# Changing an antibody Fv against an ArsR family regulator

The target is an ArsR family transcriptional regulator from Euryarchaeota: MYQRILKLLENEESPLSAETISEKTKESLMKTKSLLLRLQEEGKVESTKKDDIIVWQIKKKDDVEKKFEKMGR

The starting Fv, numbered sequentially along each chain: VH: EVQLVESGGGLVQPGRSLRLSCTASGFTFSDSFMSWVRQAPGKGLEWVAEIEYDPDIIHTEYAESVKGRFTISRDDSKSIVYLQMNSLRTEDTALYYCTRTTDVYDPELFTFSFYMDVWGKGTTVTVSS VL: DIQMTQSPSSVSASVGDRVTITCRASQSILSLVNWYQQKPGKAPKLLIYAASSLQSGVPSRFSGSGSGTDFTLTISSLQPEDFASYFCQQTYSRPLTFGGGTKVEME

This is the structural model for those sequences.
Amino acid sequence: MYQRILKLLENEESPLSAETISEKTKESLMKTKSLLLRLQEEGKVESTKKDDIIVWQIKKKDDVEKKFEKMGR
Amino acid sequence: EVQLVESGGGLVQPGRSLRLSCTASGFTFSDSFMSWVRQAPGKGLEWVAEIEYDPDIIHTEYAESVKGRFTISRDDSKSIVYLQMNSLRTEDTALYYCTRTTDVYDPELFTFSFYMDVWGKGTTVTVSS
Amino acid sequence: DIQMTQSPSSVSASVGDRVTITCRASQSILSLVNWYQQKPGKAPKLLIYAASSLQSGVPSRFSGSGSGTDFTLTISSLQPEDFASYFCQQTYSRPLTFGGGTKVEME
């Protein structure tokens, strides 16, 4: 089940709502939200707010590394 | 070799209970997607129940006709899927198949395909007065 | 629930005939249809998944097509071992419903 969420998000360039993820992975919305929270705790996904809805995407190591290097902090 | 072997079928009176077992071999059972499908005599196939396992989360779903009466479960240490059937009715009379369901991502459809790629020989349940 | 209406319910055919079986879904289901073969006294066997993908070990005379609501299984040249019942199944949403079946019989 949560491997299907990761596979979906890995193949999608745009962040997705929990409702879209639920529909595409064929899983209940309640269980989908629980899995997303677990994946976020594990550092595998991240959420942001877009137009008053929460959207989810894969947490990208390369983006964090690039930002850190360019800032010189 | 991949195999599914069902057992526990029999003749029972309406209102009684039975437990079916499905023993799996030849594949990694602990992350498998398993289902029960039944076929009444001379009739078509009916999806009954499914069980999928993730760490800490067990997914089950049921056909409306059996919801509340049937419970699917699994014992990963023994590689067995169970179907507990309570409050049996004459319309539950069927050959019960255990199946393995495979899922695959289709990037063109932007979704998953599911298909039952392994079937057991089935076990017969007869509910009759 | 998504209903799968399968037709015909039976067909009489001879070896060498082209046989076409159809399923219609009560709503659009993309290409999320499987086809199974069931010989008398045997368990079903997967032939085709995702409308047109041929399962490993299935003869190439079997083919599937369709998307949306209308789906077809075709046997290009019927063989003696193809006399059986055939079932479609949708996997778009639960419950994962089957068509009513088509019995292919010797004429």

All structures and binding outcomes here are computed predictions, not measurements.

## Step 1: Heavy E to L at position 52, F to W at position 114

Q: Heavy E52 touches target M1 and forms a salt bridge with R4, while heavy F114 lies against target R4 and K26. Is changing both neutral for binding?

A: No, it is predicted to be detrimental, so the starting design remains our reference. The variant cannot be placed reliably. Leucine cannot form the salt bridge, and tryptophan's bulk may also hurt.

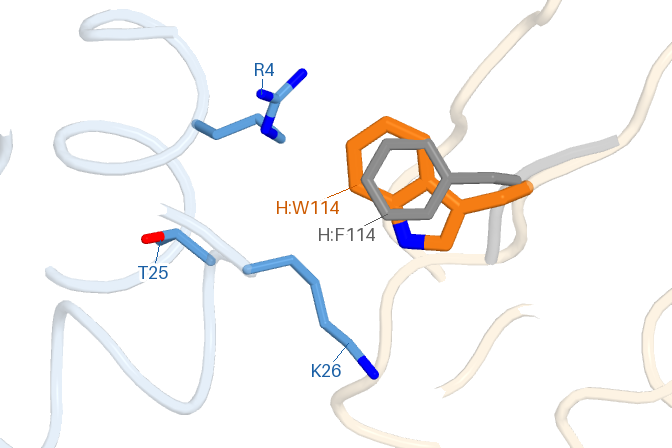
Heavy F to W at position 114, overlaid on the reference pose, with the old side chain gray, the new orange, and target R4, T25 and K26 blue. Dashes in these pictures mark polar contacts in a single prediction; some don't hold up in repeat predictions, and the text doesn't count them.

## Step 2: Heavy I to P at position 58, F to R at position 110

Q: Heavy I58 has no steady contact, while heavy F110 covers target L8, E12, L16 and K24. Do proline and arginine help or harm?

A: They harm predicted binding and are dropped. The pose is uncertain, but proline may distort its loop, or target K24 may repel arginine.

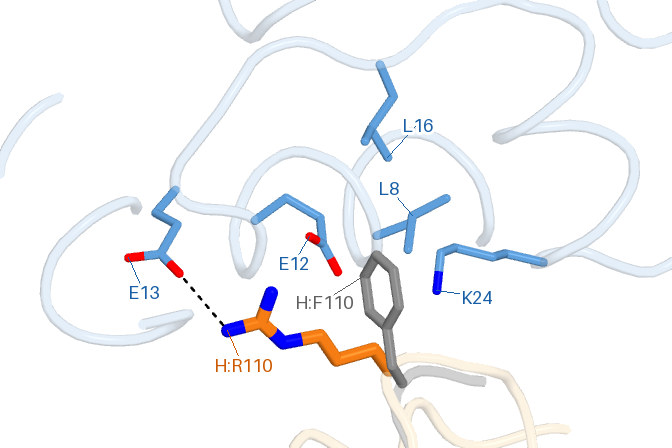
Heavy F to R at position 110, with target L8, E12, L16 and K24.

## Step 3: Heavy F to H at position 112

Q: Heavy F112, in CDR-H3, rests against target R4, K7 and T25. Does histidine gain affinity?

A: No, it reduces predicted affinity, and the reference stands. No dependable pose emerges, but a smaller, polar ring probably covers those side chains' carbon portions less well.

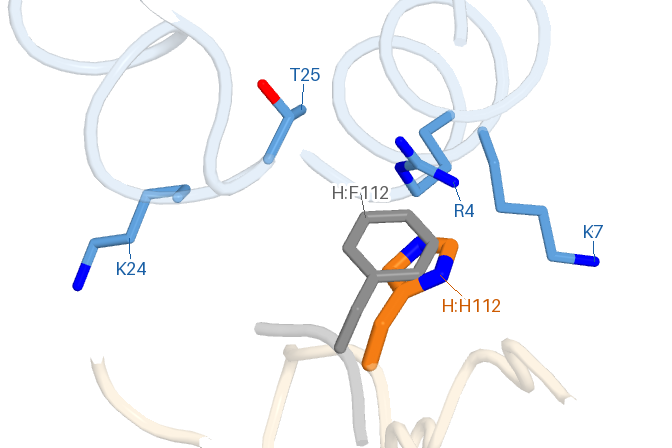
Heavy F to H at position 112, overlaid on the reference pose, with target R4, K7 and T25.

## Step 4: Heavy D to I at position 56, light L to Q at position 32

Q: Heavy D56 grazes target R38, and light L32 grazes target K26. Does binding survive these changes intact?

A: No, modelled binding weakens, and neither is kept. The geometry is unresolved, though losing a negative charge near target R38 could contribute.

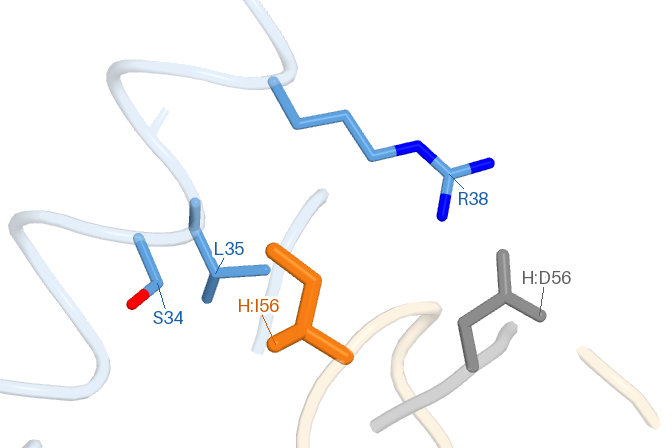
Heavy D to I at position 56, with target S34, L35 and R38.

## Step 5: Heavy D to T at position 56, T to L at position 111

Q: Heavy D56 brushes target R38, and heavy T111 hydrogen-bonds to target K24's backbone. Is this pair affinity-enhancing, affinity-reducing or affinity-neutral?

A: Affinity-reducing in the prediction, so it is discarded. Without a trustworthy pose, the lost charge and lost hydroxyl both remain suspects.

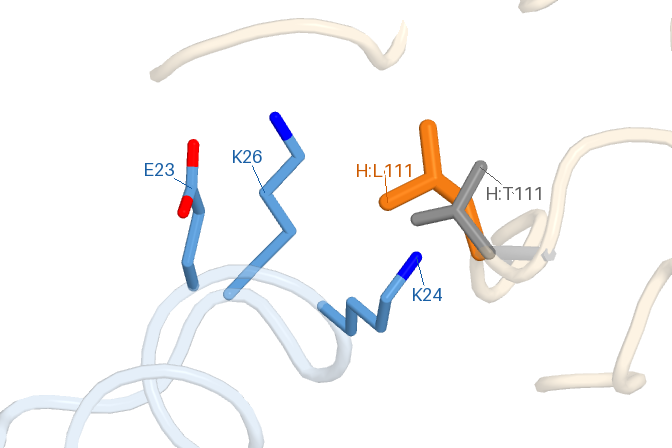
Heavy T to L at position 111, with target E23, K24 and K26.

## Step 6: Heavy F to M at position 110

Q: Heavy F110 touches target L8, E12, L16 and K24. Is methionine a neutral change?

A: Yes, predicted binding is about the same, and the reference stays. Methionine loses the leucine contacts but keeps target E12 and K24, adding a backbone hydrogen bond to K24. Heavy P55 also meets target Y2. These gains may offset the loss.

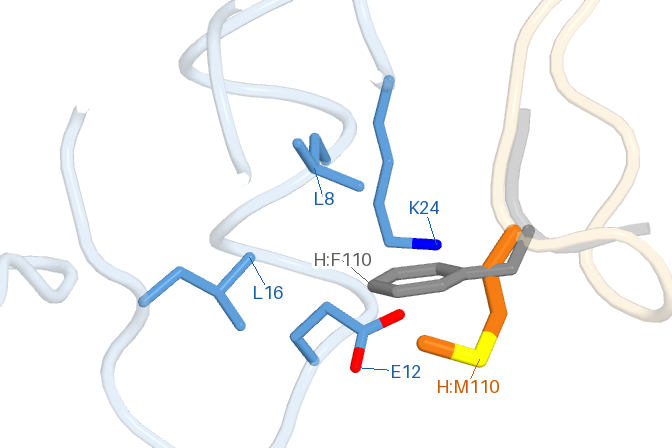
Heavy F to M at position 110, with target L8, E12, L16 and K24.

## Step 7: Heavy F to Q at position 110, T to I at position 111

Q: Heavy F110 covers the patch around target L8 and E12, and heavy T111 bonds to target K24's backbone. Plainly, does this pair help or harm?

A: Neither, really, by the prediction, so the reference holds. The ring and hydroxyl seem dispensable, although an uncertain pose leaves the reason open.

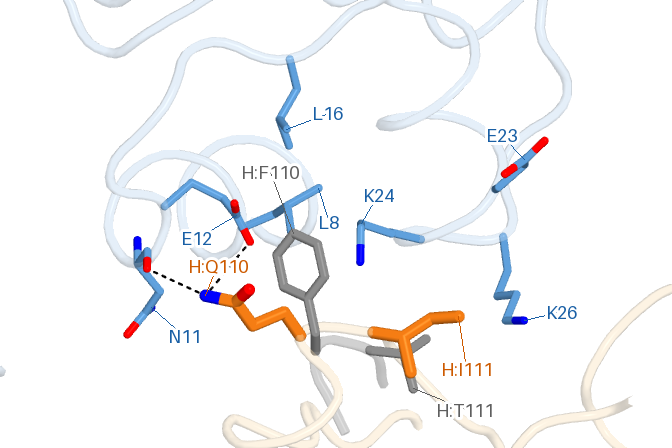
Heavy F to Q at position 110 and T to I at position 111, with target L8, E12 and K24.

## Step 8: Heavy F to K at position 110, T to I at position 111

Q: Both original residues contact target K24. Do lysine and isoleucine bring a gain in affinity?

A: No, computed affinity falls, and both are dropped. Only lysine distinguishes this variant from the previous one. Repulsion from target K24 is plausible, though no reliable pose confirms it.

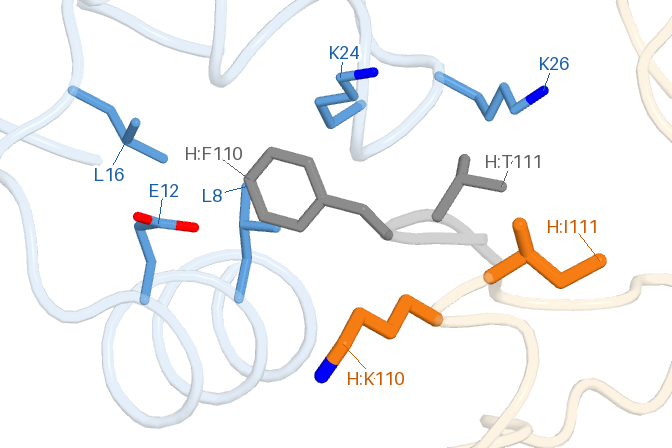
Heavy F to K at position 110 and T to I at position 111, overlaid on the reference pose, with target E12, K24 and K26.

## Step 9: Heavy F to K at position 110, light T to S at position 91

Q: Heavy F110 meets target L8, E12, L16 and K24, while light T91 has no lasting contact. Does binding come through intact?

A: No, predicted binding weakens, leaving the reference unchanged. Placement is again doubtful, but every variant with a positive heavy 110 has fared worse, suggesting a charge problem.

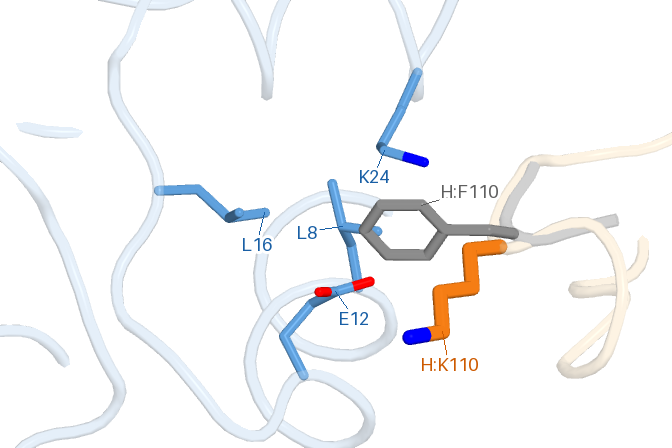
Heavy F to K at position 110, with target L8, E12, L16 and K24.

## Step 10: Light Y to Q at position 92

Q: Light Y92, in CDR-L3, hydrogen-bonds through its backbone to target K26. How would you categorise glutamine: enhancing, reducing or neutral?

A: Affinity-enhancing in the model, and this becomes the reference. Glutamine keeps the backbone bond and adds a side-chain hydrogen bond to K26. Its amide oxygen suits lysine's amino group, probably explaining the gain.

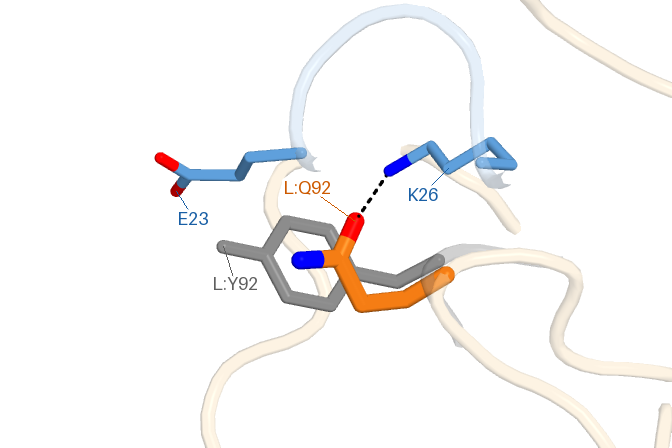
Light Y to Q at position 92, with target E23 and K26.

## Step 11: Heavy F to Y at position 112

Q: Heavy F112 sits against target R4, K7 and T25. Is adding a hydroxyl neutral?

A: No, it is predicted to be detrimental, so phenylalanine stays. The pose is unsettled, but together with histidine's result, this suggests the site disfavors polar rings.

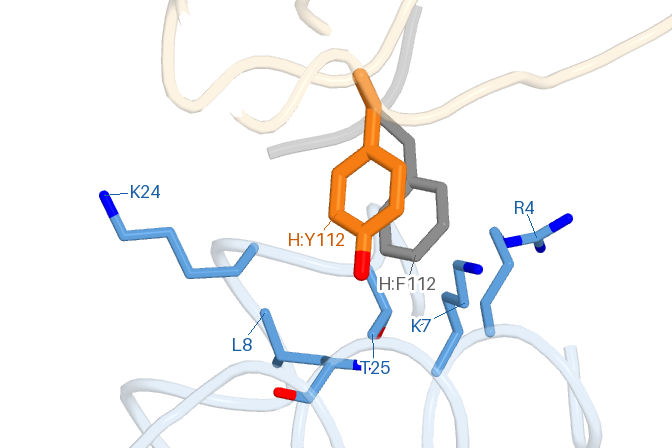
Heavy F to Y at position 112, overlaid on the reference pose, with target R4, K7, L8 and T25.

## Step 12: Heavy E to D at position 52, L to F at position 109

Q: Heavy E52 touches target M1, bonds to its backbone and pairs with R4. Heavy L109 has no steady partner. Do these changes help or harm?

A: They harm predicted binding greatly and are discarded. Shorter aspartate may not reach target R4, but the structure is uncertain and the added ring could share the blame.

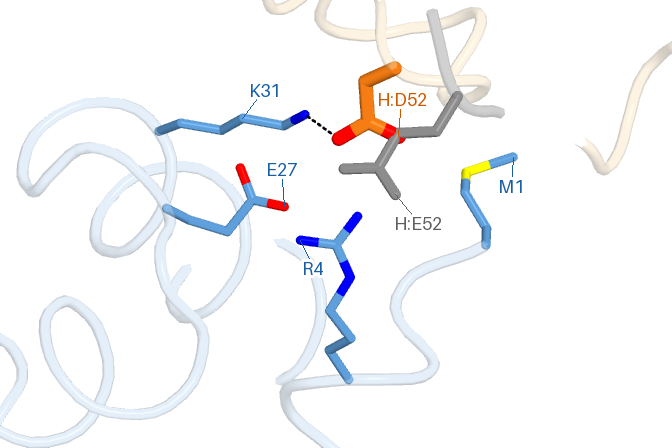
Heavy E to D at position 52, with target M1, R4, E27 and K31.

## Step 13: Heavy P to F at position 55

Q: Heavy P55, in CDR-H2, touches target Y2 and bonds through its backbone to target R38. Does phenylalanine gain affinity?

A: No, predicted affinity is essentially unchanged, as is the reference. The ring spreads across target Y2, L35, R38, L39 and E42, but the backbone bond disappears, perhaps cancelling the benefit.

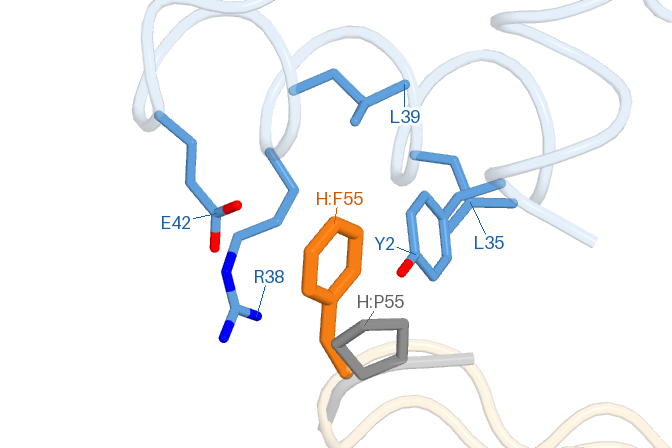
Heavy P to F at position 55, with target Y2, L35, R38, L39 and E42.

## Step 14: Heavy P to Y at position 55, F to Q at position 110

Q: Heavy P55 meets target Y2 and R38, and heavy F110 covers target L8, E12, L16 and K24. Does binding survive replacing both?

A: Yes, and it is predicted to improve, so both enter the reference. Tyrosine contacts target Y2, L35, R38 and E42, keeps the backbone bond to R38 and hydrogen-bonds to E42. Glutamine trades packing for a hydrogen bond to target E12. Elsewhere, heavy I57 meets target M1, and light R94 no longer sits near the like-charged target R4. Donating hydrogen bonds to the glutamates plausibly helps, but neither change is tested alone.

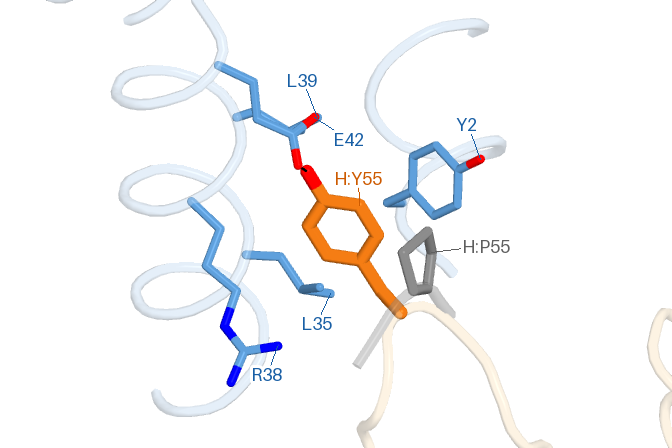
Heavy P to Y at position 55, with target Y2, L35, R38 and E42.

## Step 15: Heavy Y to Q at position 53, light T to S at position 91

Q: Heavy Y53 has no persistent contact, and light T91 only skims target K26. Is this pair enhancing, reducing or neutral?

A: Enhancing for computed affinity, and both carry forward. Serine's backbone hydrogen-bonds to target K26, while glutamine just brushes target M1. Target E27 gains contact with heavy H59 and is no longer near the like-charged heavy E52. However, heavy Y55 loses its backbone bond to target R38, and heavy I57 leaves target M1. Smaller side chains may let the loops settle better, though the credit cannot be divided.

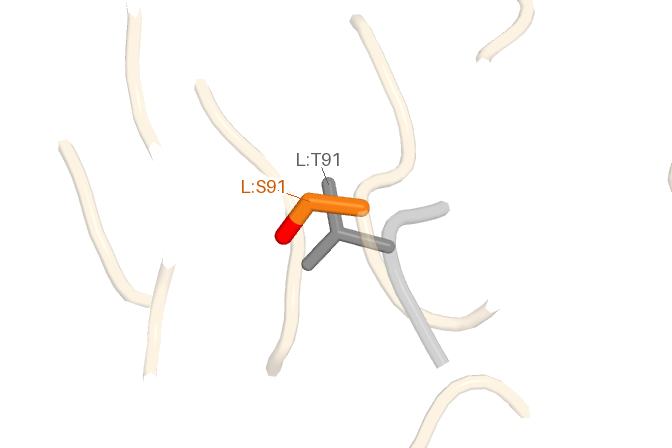
Light T to S at position 91, with no target residue close enough to draw.

## Step 16: Heavy Y to F at position 115, light S to N at position 53

Q: Neither heavy Y115 nor light S53 steadily touches the target. Is changing them neutral?

A: Yes, predicted binding hardly moves, and neither is adopted. The replacements also lack steady contacts, which probably explains it.

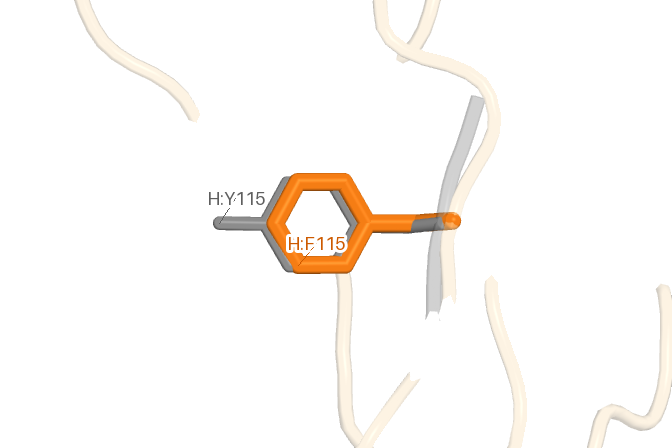
Heavy Y to F at position 115, with no target residue close enough to draw.

## Step 17: Heavy F to L at position 33, Y to F at position 115

Q: Heavy F33, in CDR-H1, grazes target R4, and heavy Y115 makes no regular contact. Does this pair help or harm?

A: It helps predicted binding, and both join the reference. Neither new residue steadily touches the target, so the contacts do not explain the gain.

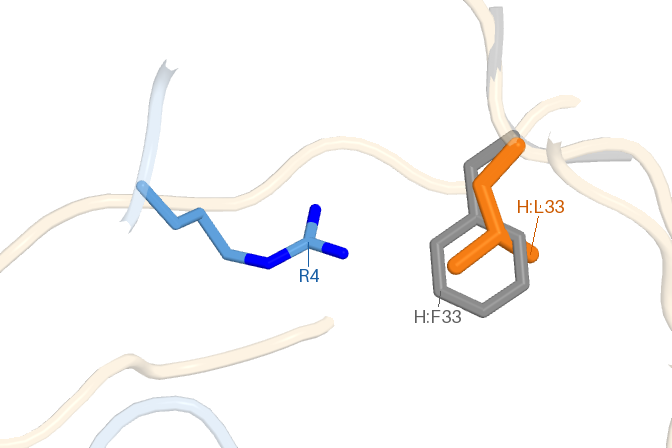
Heavy F to L at position 33, with target R4.

## Step 18: Heavy E to D at position 52, D to Q at position 103

Q: Heavy E52 and D103 both form salt bridges with target R4, and E52 also bonds to target M1's backbone. Do the replacements gain affinity?

A: No, predicted affinity drops sharply, and the reference stands. Aspartate merely touches target M1, while glutamine still contacts and hydrogen-bonds to target R4. Hydrogen bonds from heavy H59 to target E27 and heavy Y105 to target E12 also vanish. Losing the salt bridges probably dominates, despite new contacts elsewhere with target K31 and L35.

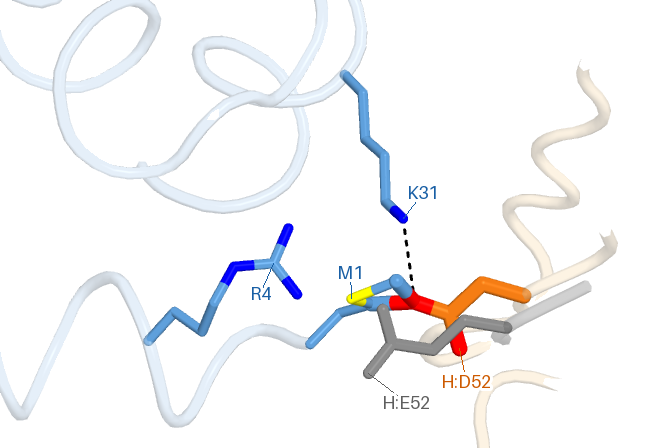
Heavy E to D at position 52, with target M1, R4 and K31.

## What this target wants from a binder

The best design, predicted to bind far better than the start, comes from step 17: VH: EVQLVESGGGLVQPGRSLRLSCTASGFTFSDSLMSWVRQAPGKGLEWVAEIEQDYDIIHTEYAESVKGRFTISRDDSKSIVYLQMNSLRTEDTALYYCTRTTDVYDPELQTFSFFMDVWGKGTTVTVSS VL: DIQMTQSPSSVSASVGDRVTITCRASQSILSLVNWYQQKPGKAPKLLIYAASSLQSGVPSRFSGSGSGTDFTLTISSLQPEDFASYFCQQSQSRPLTFGGGTKVEME

It carries heavy L33, Q53, Y55, Q110 and F115, with light S91 and Q92.

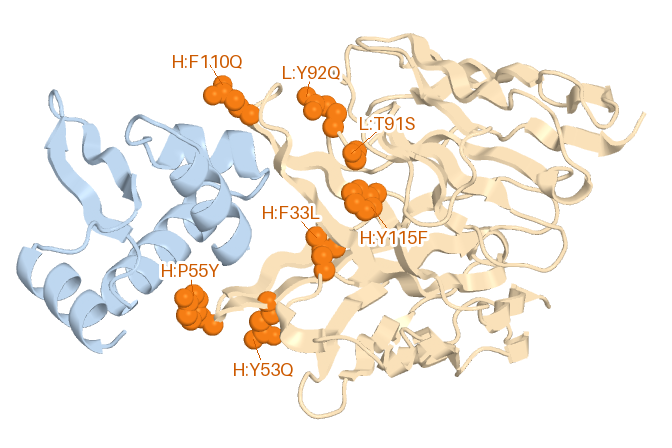
The final complex, with the target pale blue, the binder pale orange and side chains that differ from the start as orange spheres.

The predictions favor surrounding target R4 with acids at heavy 52 and 103 and phenylalanines at heavy 112 and 114. Target K26 suits hydrogen-bond partners at light 91, 92 and 94, with glutamine at 92 the one gain isolated to a single change. Target E42 and E12 appear to welcome uncharged donors, namely heavy Y55 and Q110, whereas a nonpolar ring at heavy 55 brings no net gain.

They disfavor polar rings at heavy 112 and positive charge at heavy 110. On the evidence of paired changes only, they also argue against shortening heavy E52 or removing the negative charge at heavy 52, 56 or 103.